# Side-chain replacements in a minibinder against RBAM_029300

The target is the UPF0349 protein RBAM_029300 from Bacillus velezensis.

Target sequence: MNPMIEFCVSNLARGSQEALEILEKDPNLDVLEYGCLSYCGKCMESLFALVNGEVVTGGTPAELVDNIYTFIEENPMF

Starting minibinder sequence: GLSPLEIRMIELMERYMRLYNRLRAIAREMKKNPYGSAEWRRLNAEADRVRAEFAETWRQMQAVRAAQ

Computed backbone of the complex, before any changes:
């Protein structure tokens, strides 16, 4: 079962698109995008994605990617 | 036999898988509809509701794992 990574269309437009493009290339991740994710405050303050429904943020696309992988490693299914 | 925590984890994993697959299915259906259309918005709202249950299930799984 692959971790689910979800991006908000509005946040993609604000700069998280590069992170989405990097993560889409990883066959061990399931990357999806939706409209408003009910995280408007975070959308205005940082780049973010949801990892298995939990918010992960970053100041840059590279930082967001690193933080997502760190979150996955620290929160294994088993 | 299985411990109560092991049984609980199995139940949570089954629920997690159902919600995971539901979110993927909704995302696929949203792509068939123009961004911002009525159907797209309805599907996105349904995804938001399912995601709340999905995140809660994930948190409960992490709590059970930590208790073991």

All structures and binding effects described here are computed, and none rests on experimental measurement.

## 1. Mutant L23W/N44W/D48H/M61R

Placed in the starting design, L23W/N44W/D48H/M61R is predicted to be unfavorable to binding. Originally, binder Leu23 rests on target Met4, Asn44 hydrogen-bonds to the backbone of target Gly35, Asp48 bonds to target Ser38, and Met61 lies against target Met77. The mutant cannot be placed reliably on the target, so its contacts offer no explanation. Two added tryptophans may crowd the interface, but no replacement is isolated. The starting design remains the incumbent.

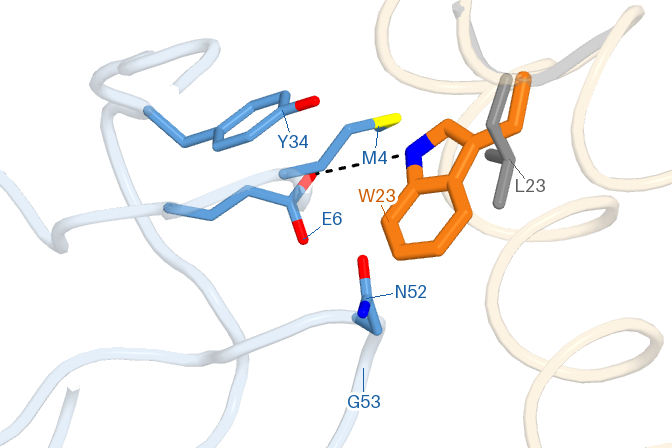
L23W with the old binder laid onto the new pose, showing the old side chain in gray, the new in orange, and target Met4, Glu6, Tyr34, Asn52 and Gly53 in blue. Each close-up shows one of several predicted models, with close polar atoms joined by dashes; only those that persist from model to model count as bonds in the text.

## 2. Mutant R51Q

R51Q gives a better predicted binder and becomes the incumbent. In binder helix 2, Arg51 forms a salt bridge with target Glu6 and touches target Tyr34 and Leu50. Gln51 keeps the Leu50 contact and hydrogen-bonds to target Glu6 and Tyr39, while binder Asp48 gains contacts with target Leu37 and the Ser38 backbone. A shorter amide that both donates and accepts hydrogen bonds may fit this site well enough to outweigh the lost charge pair.

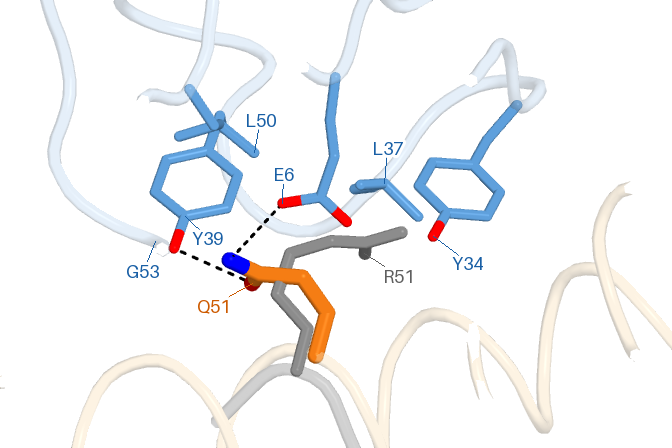
R51Q beside target Glu6, Tyr34, Leu37, Tyr39 and Leu50.

## 3. Mutant Q51H

For Q51H, binding is expected to fall. Binder His51 still hydrogen-bonds to target Glu6 and lies against target Leu50 and Gly53, but it loses glutamine's contacts with target Tyr39. All three residues tried here engage Glu6, which suggests that glutamine's advantage lies in its reach and shape. Gln51 stays.

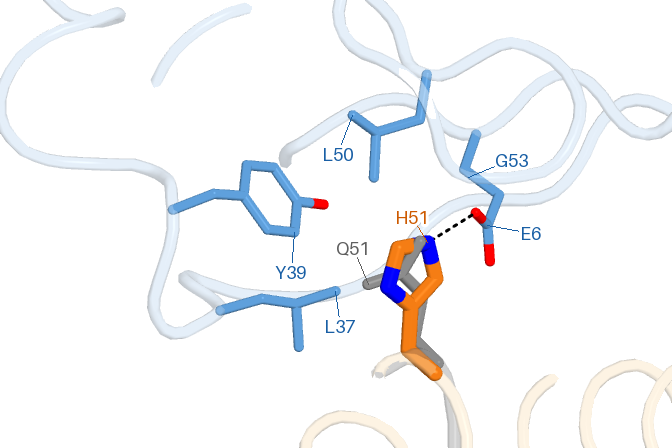
Q51H among target Glu6, Tyr39, Leu50 and Gly53.

## 4. Mutant M17E

With M17E, the computed affinity probably falls, and the incumbent stands. Both methionine and glutamate at this helix 1 position lie against target Met1, so the contacts do not explain the difference. A carboxylate may simply be a less suitable neighbor for a nonpolar side chain.

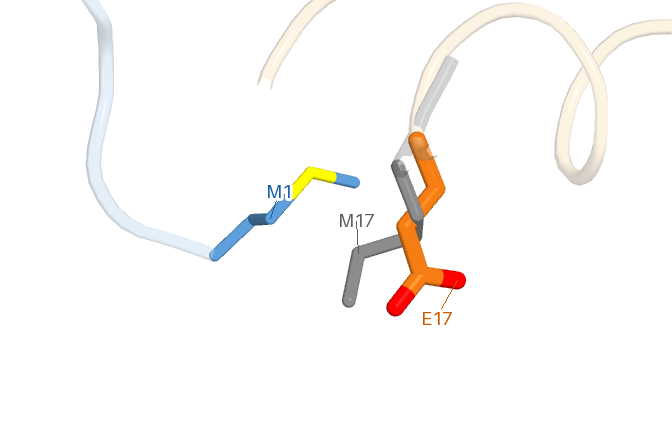
M17E next to target Met1.

## 5. Mutant Y20K/Y35R/A47Y/Q62K

The affinity of Y20K/Y35R/A47Y/Q62K is predicted to rise above the incumbent's, and all four replacements are carried forward. In helix 1, Lys20 preserves tyrosine's hydrogen bond to the backbone of target Asn2 and exchanges a hydrogen bond to target Asp30 for a salt bridge. In the binder loop, Arg35 stays on target Val9 and adds a bond to target Ser10.

In helix 2, Tyr47 retains alanine's contact with target Tyr34 and reaches far enough to hydrogen-bond to target Glu6. Lys62 pairs with target Glu54, whereas glutamine only grazes target Pro76. Better matching of the target's acidic groups plausibly helps, although the credit cannot be divided.

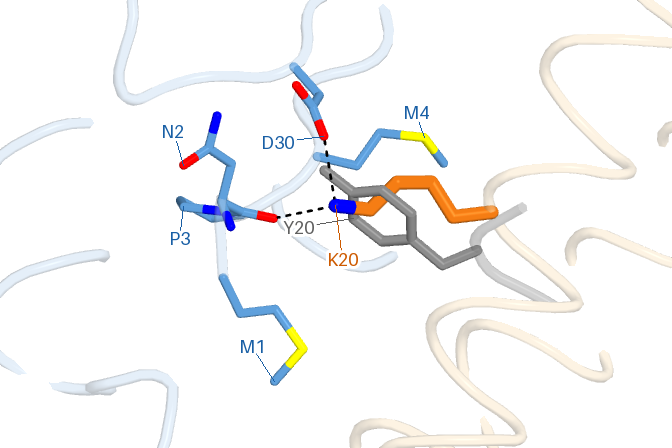
Y20K with target Met1, Asn2, Pro3, Met4 and Asp30.

## 6. Mutant M17E/R24K/R28K/D48E

Prediction places M17E/R24K/R28K/D48E above the incumbent, which it replaces. In helix 1, Lys24 keeps arginine's salt bridge to target Asp30 and contact with target Leu32, and now also packs against Asp30. Binder position 28 has no lasting target contact before or after. In helix 2, Glu48 reaches target Leu37, where the shorter aspartate by now lacks a steady partner. Binder Glu17 still touches target Met1. Since M17E alone is probably unfavorable, its companions or the changed background may offset its cost.

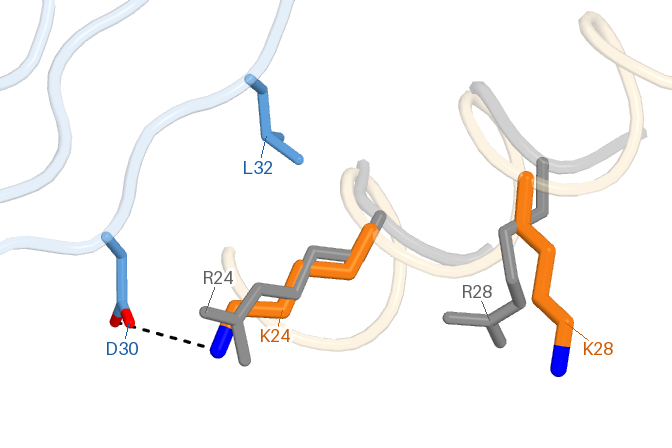
R24K and R28K with target Asp30 and Leu32.

## 7. Mutant Y16L/R35I/F54N/M61F

In the calculations, Y16L/R35I/F54N/M61F seems about neutral for binding, and the incumbent is kept. Binder Tyr16 packs against target Met1, Asn52 and Met77 and hydrogen-bonds to Asn52 and the Asn2 backbone, whereas Leu16 merely brushes Met1. Binder Asn54 largely gives up phenylalanine's packing on target Met4 and Asn52. Ile35 stays on target Val9, and binder position 61 remains marginal. The binder also shifts, bringing its Lys31 into a salt bridge with target Glu33 and its Trp40 onto Val9, which may compensate for the losses.

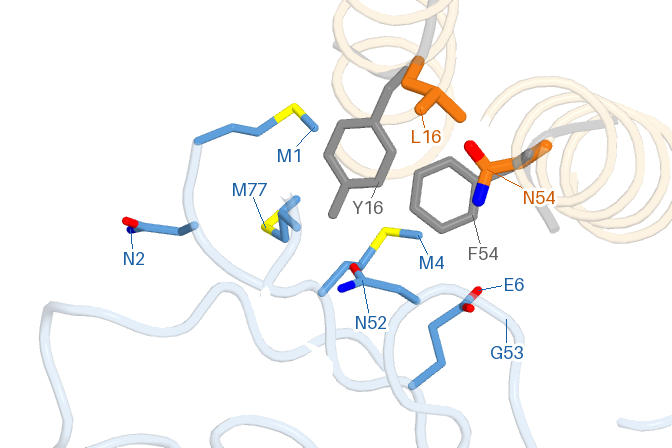
Y16L and F54N near target Met1, Asn2, Met4, Asn52 and Met77.

## 8. Mutant L23V/F54L/W58Y/K62R

L23V/F54L/W58Y/K62R yields a worse predicted binder and is set aside. Binder Val23 meets target Met4 more fully than leucine does, but helix 2 gives up several interactions. Leu54 loses target Asn52, Tyr58 loses tryptophan's hydrogen bond to target Glu54, and Arg62 loses lysine's salt bridge to the same glutamate. The latter two bond to target Asn75 instead. Leaving Glu54 without these polar partners is a plausible cause, though it is not tested alone.

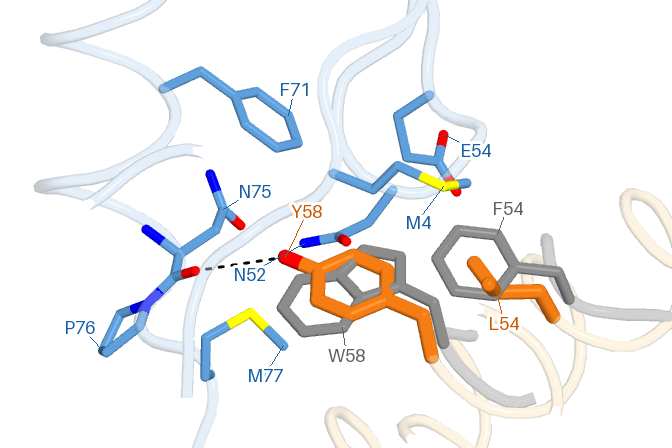
W58Y and F54L with target Met4, Asn52, Glu54, Asn75 and Met77.

## 9. Mutant E17K/L23V/Y47H/E48I

For E17K/L23V/Y47H/E48I, binding is expected to fall sharply, so the incumbent stays. Binder His47 retains target Glu6 and Tyr34 but lacks tyrosine's contact with target Leu37. Binder Lys17, Val23 and Ile48 lie against target Met1, Met4 and Leu37, respectively. Elsewhere, binder Lys20 and Lys24 stop packing against target Asp30. These modest changes do not account for so large a loss. L23V appears in two unfavorable mutants, but never by itself.

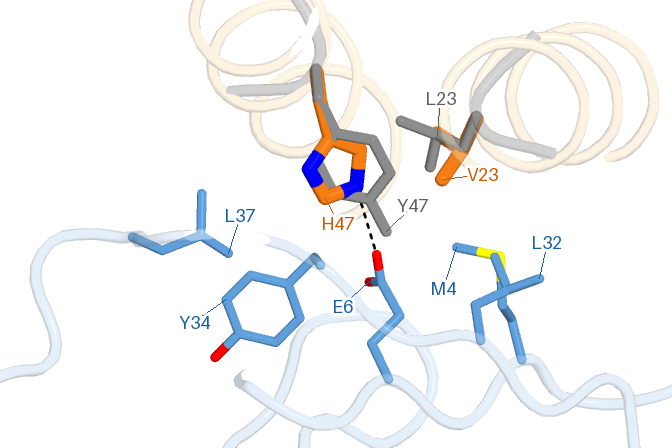
Y47H and L23V among target Met4, Glu6, Leu32, Tyr34 and Leu37.

## 10. Mutant M61Y

With M61Y, the modelled affinity falls. Binder Met61, late in helix 2, only skims target Met1 and Met77, whereas Tyr61 hydrogen-bonds to the Met77 backbone. Binder Arg65 also gains backbone bonds. However, binder Tyr47 and Gln51 lose their packing on target Leu37, as does Trp58 on target Glu54. Accommodating the ring may unsettle the rest of the helix at a cost greater than the new bonds repay. Met61 is retained.

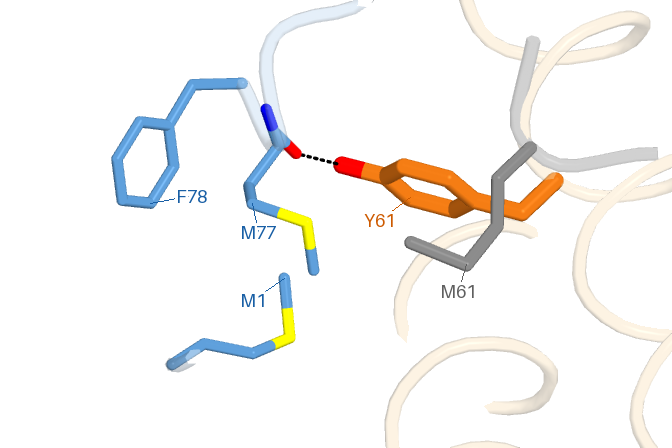
M61Y beside target Met1, Met77 and Phe78.

## 11. Mutant K31Y

The affinity of K31Y is predicted to sink below that of the incumbent, which is kept. Lys31, near the end of binder helix 1, has no persistent partner, while Tyr31 packs against target Glu33 and hydrogen-bonds to it. The added contacts do not explain the decline. Lysine may attract this acidic region from a distance, a contribution that neutral tyrosine cannot make.

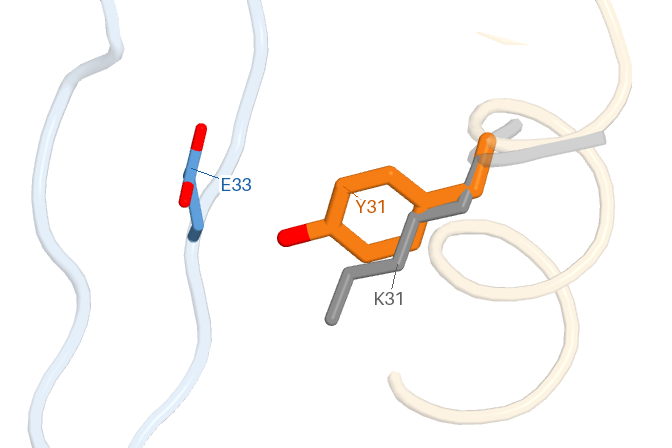
K31Y next to target Glu33.

## 12. Mutant Y16T

Computation places Y16T far below the incumbent, and it is discarded. Thr16 in helix 1 still touches target Met1, but loses tyrosine's packing on target Asn52 and Met77 and its bonds to Asn52 and the Asn2 backbone. Binder Met13 and Glu17 also leave Met1. Tyrosine appears to brace the target's N-terminus against neighboring loops, a span too long for threonine. Leucine is tolerated here in mutant 7, but alongside three other replacements and a shifted pose that may compensate.

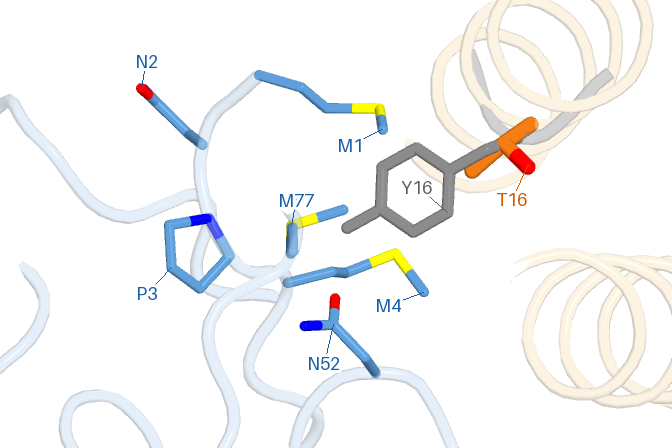
Y16T with target Met1, Asn2, Met4, Asn52 and Met77.

## 13. Mutant Y16F/R35I/W58F/R65K

Introduced into the incumbent, Y16F/R35I/W58F/R65K is predicted to be unfavorable to binding and is not adopted. Binder Phe16 and Phe58 preserve most of the aromatic packing, but the hydrogen bonds from Tyr16 to target Asn2 and Asn52, and from Trp58 to target Glu54, disappear. Binder Ile35 loses target Val9, while Lys65 reproduces arginine's contacts with target Pro76 and Phe78. The polar groups on the two rings may therefore matter, although their effects are not separated from the rest.

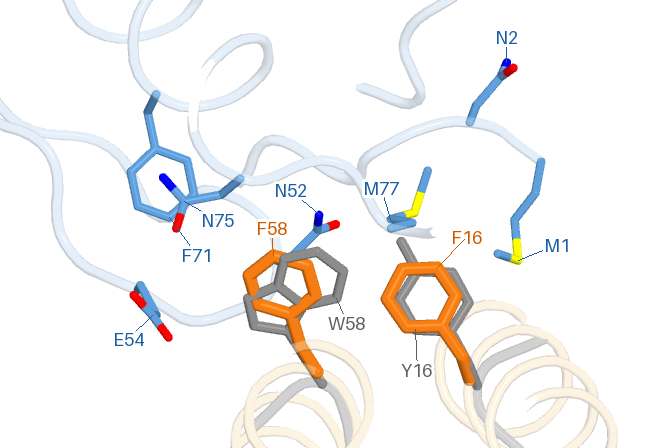
W58F and Y16F near target Met1, Asn2, Asn52, Glu54, Phe71 and Met77.

## 14. Mutant A27Y

A27Y makes a worse predicted binder. Ala27 in helix 1 sits against target Leu32, and Tyr27 keeps that contact while extending to target Glu33. No lost contact accounts for the result. The ring may introduce strain where a methyl group suffices, or sacrifice alanine's strong preference for a helix. Ala27 stays.

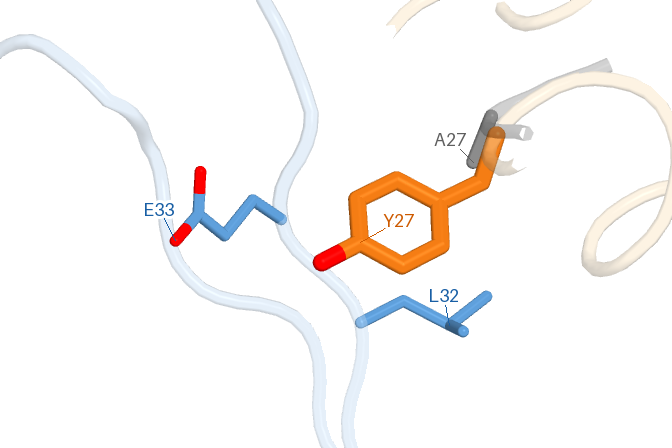
A27Y beside target Leu32 and Glu33.

## 15. Mutant K31H

For K31H, binding is expected to weaken, leaving the incumbent in place. Binder His31 just grazes target Glu33, where lysine makes no steady contact. Along helix 2, some packing is gained, but Asn44 loses its bond to the backbone of target Cys36, Tyr47 leaves target Leu37, and Trp58 leaves target Asn75. Histidine is mostly uncharged, so this result, like K31Y, is consistent with a benefit from positive charge near Glu33.

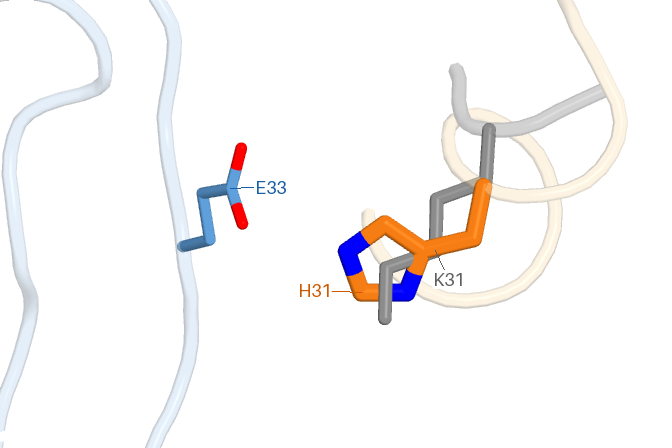
K31H with target Glu33.

## The resulting design and the target's preferences

The best design overall is mutant 6, which is predicted to bind far better than the start. It accumulates the replacements of mutants 2, 5 and 6: M17E/Y20K/R24K/R28K/Y35R/A47Y/D48E/R51Q/Q62K.

Final sequence: GLSPLEIRMIELMERYERLKNRLKAIAKEMKKNPRGSAEWRRLNAEYERVQAEFAETWRQMKAVRAAQ

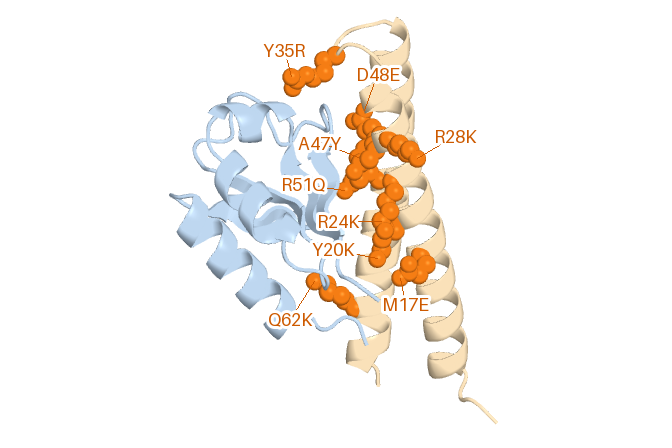
The whole final complex, with the target in pale blue, the binder in pale orange, and side chains that differ from the start as orange spheres.

The predictions favor aromatic side chains that both pack and hydrogen-bond. Binder Tyr16 spans target Met1, Asn2, Asn52 and Met77, binder Tyr47 joins target Glu6, Tyr34 and Leu37, and binder Trp58 covers target Asn52 and Met77 while bonding to Glu54. Binder Phe54 adds packing on target Met4 and Asn52. At binder position 51, facing target Glu6, glutamine is preferred to arginine or histidine. Single replacements directly support Tyr16 and Gln51, while the case for the others rests on combined mutants.

The predictions also favor lysines opposite the target's other acidic groups: binder positions 20 and 24 at target Asp30, position 62 at target Glu54, and position 31 near target Glu33. They disfavor threonine at binder position 16, tyrosine in place of Ala27 or Met61, tyrosine or histidine at position 31, and combinations that strip polar partners from target Glu54. Extra bulk at the margins of this interface can add contacts and still lower the predicted affinity.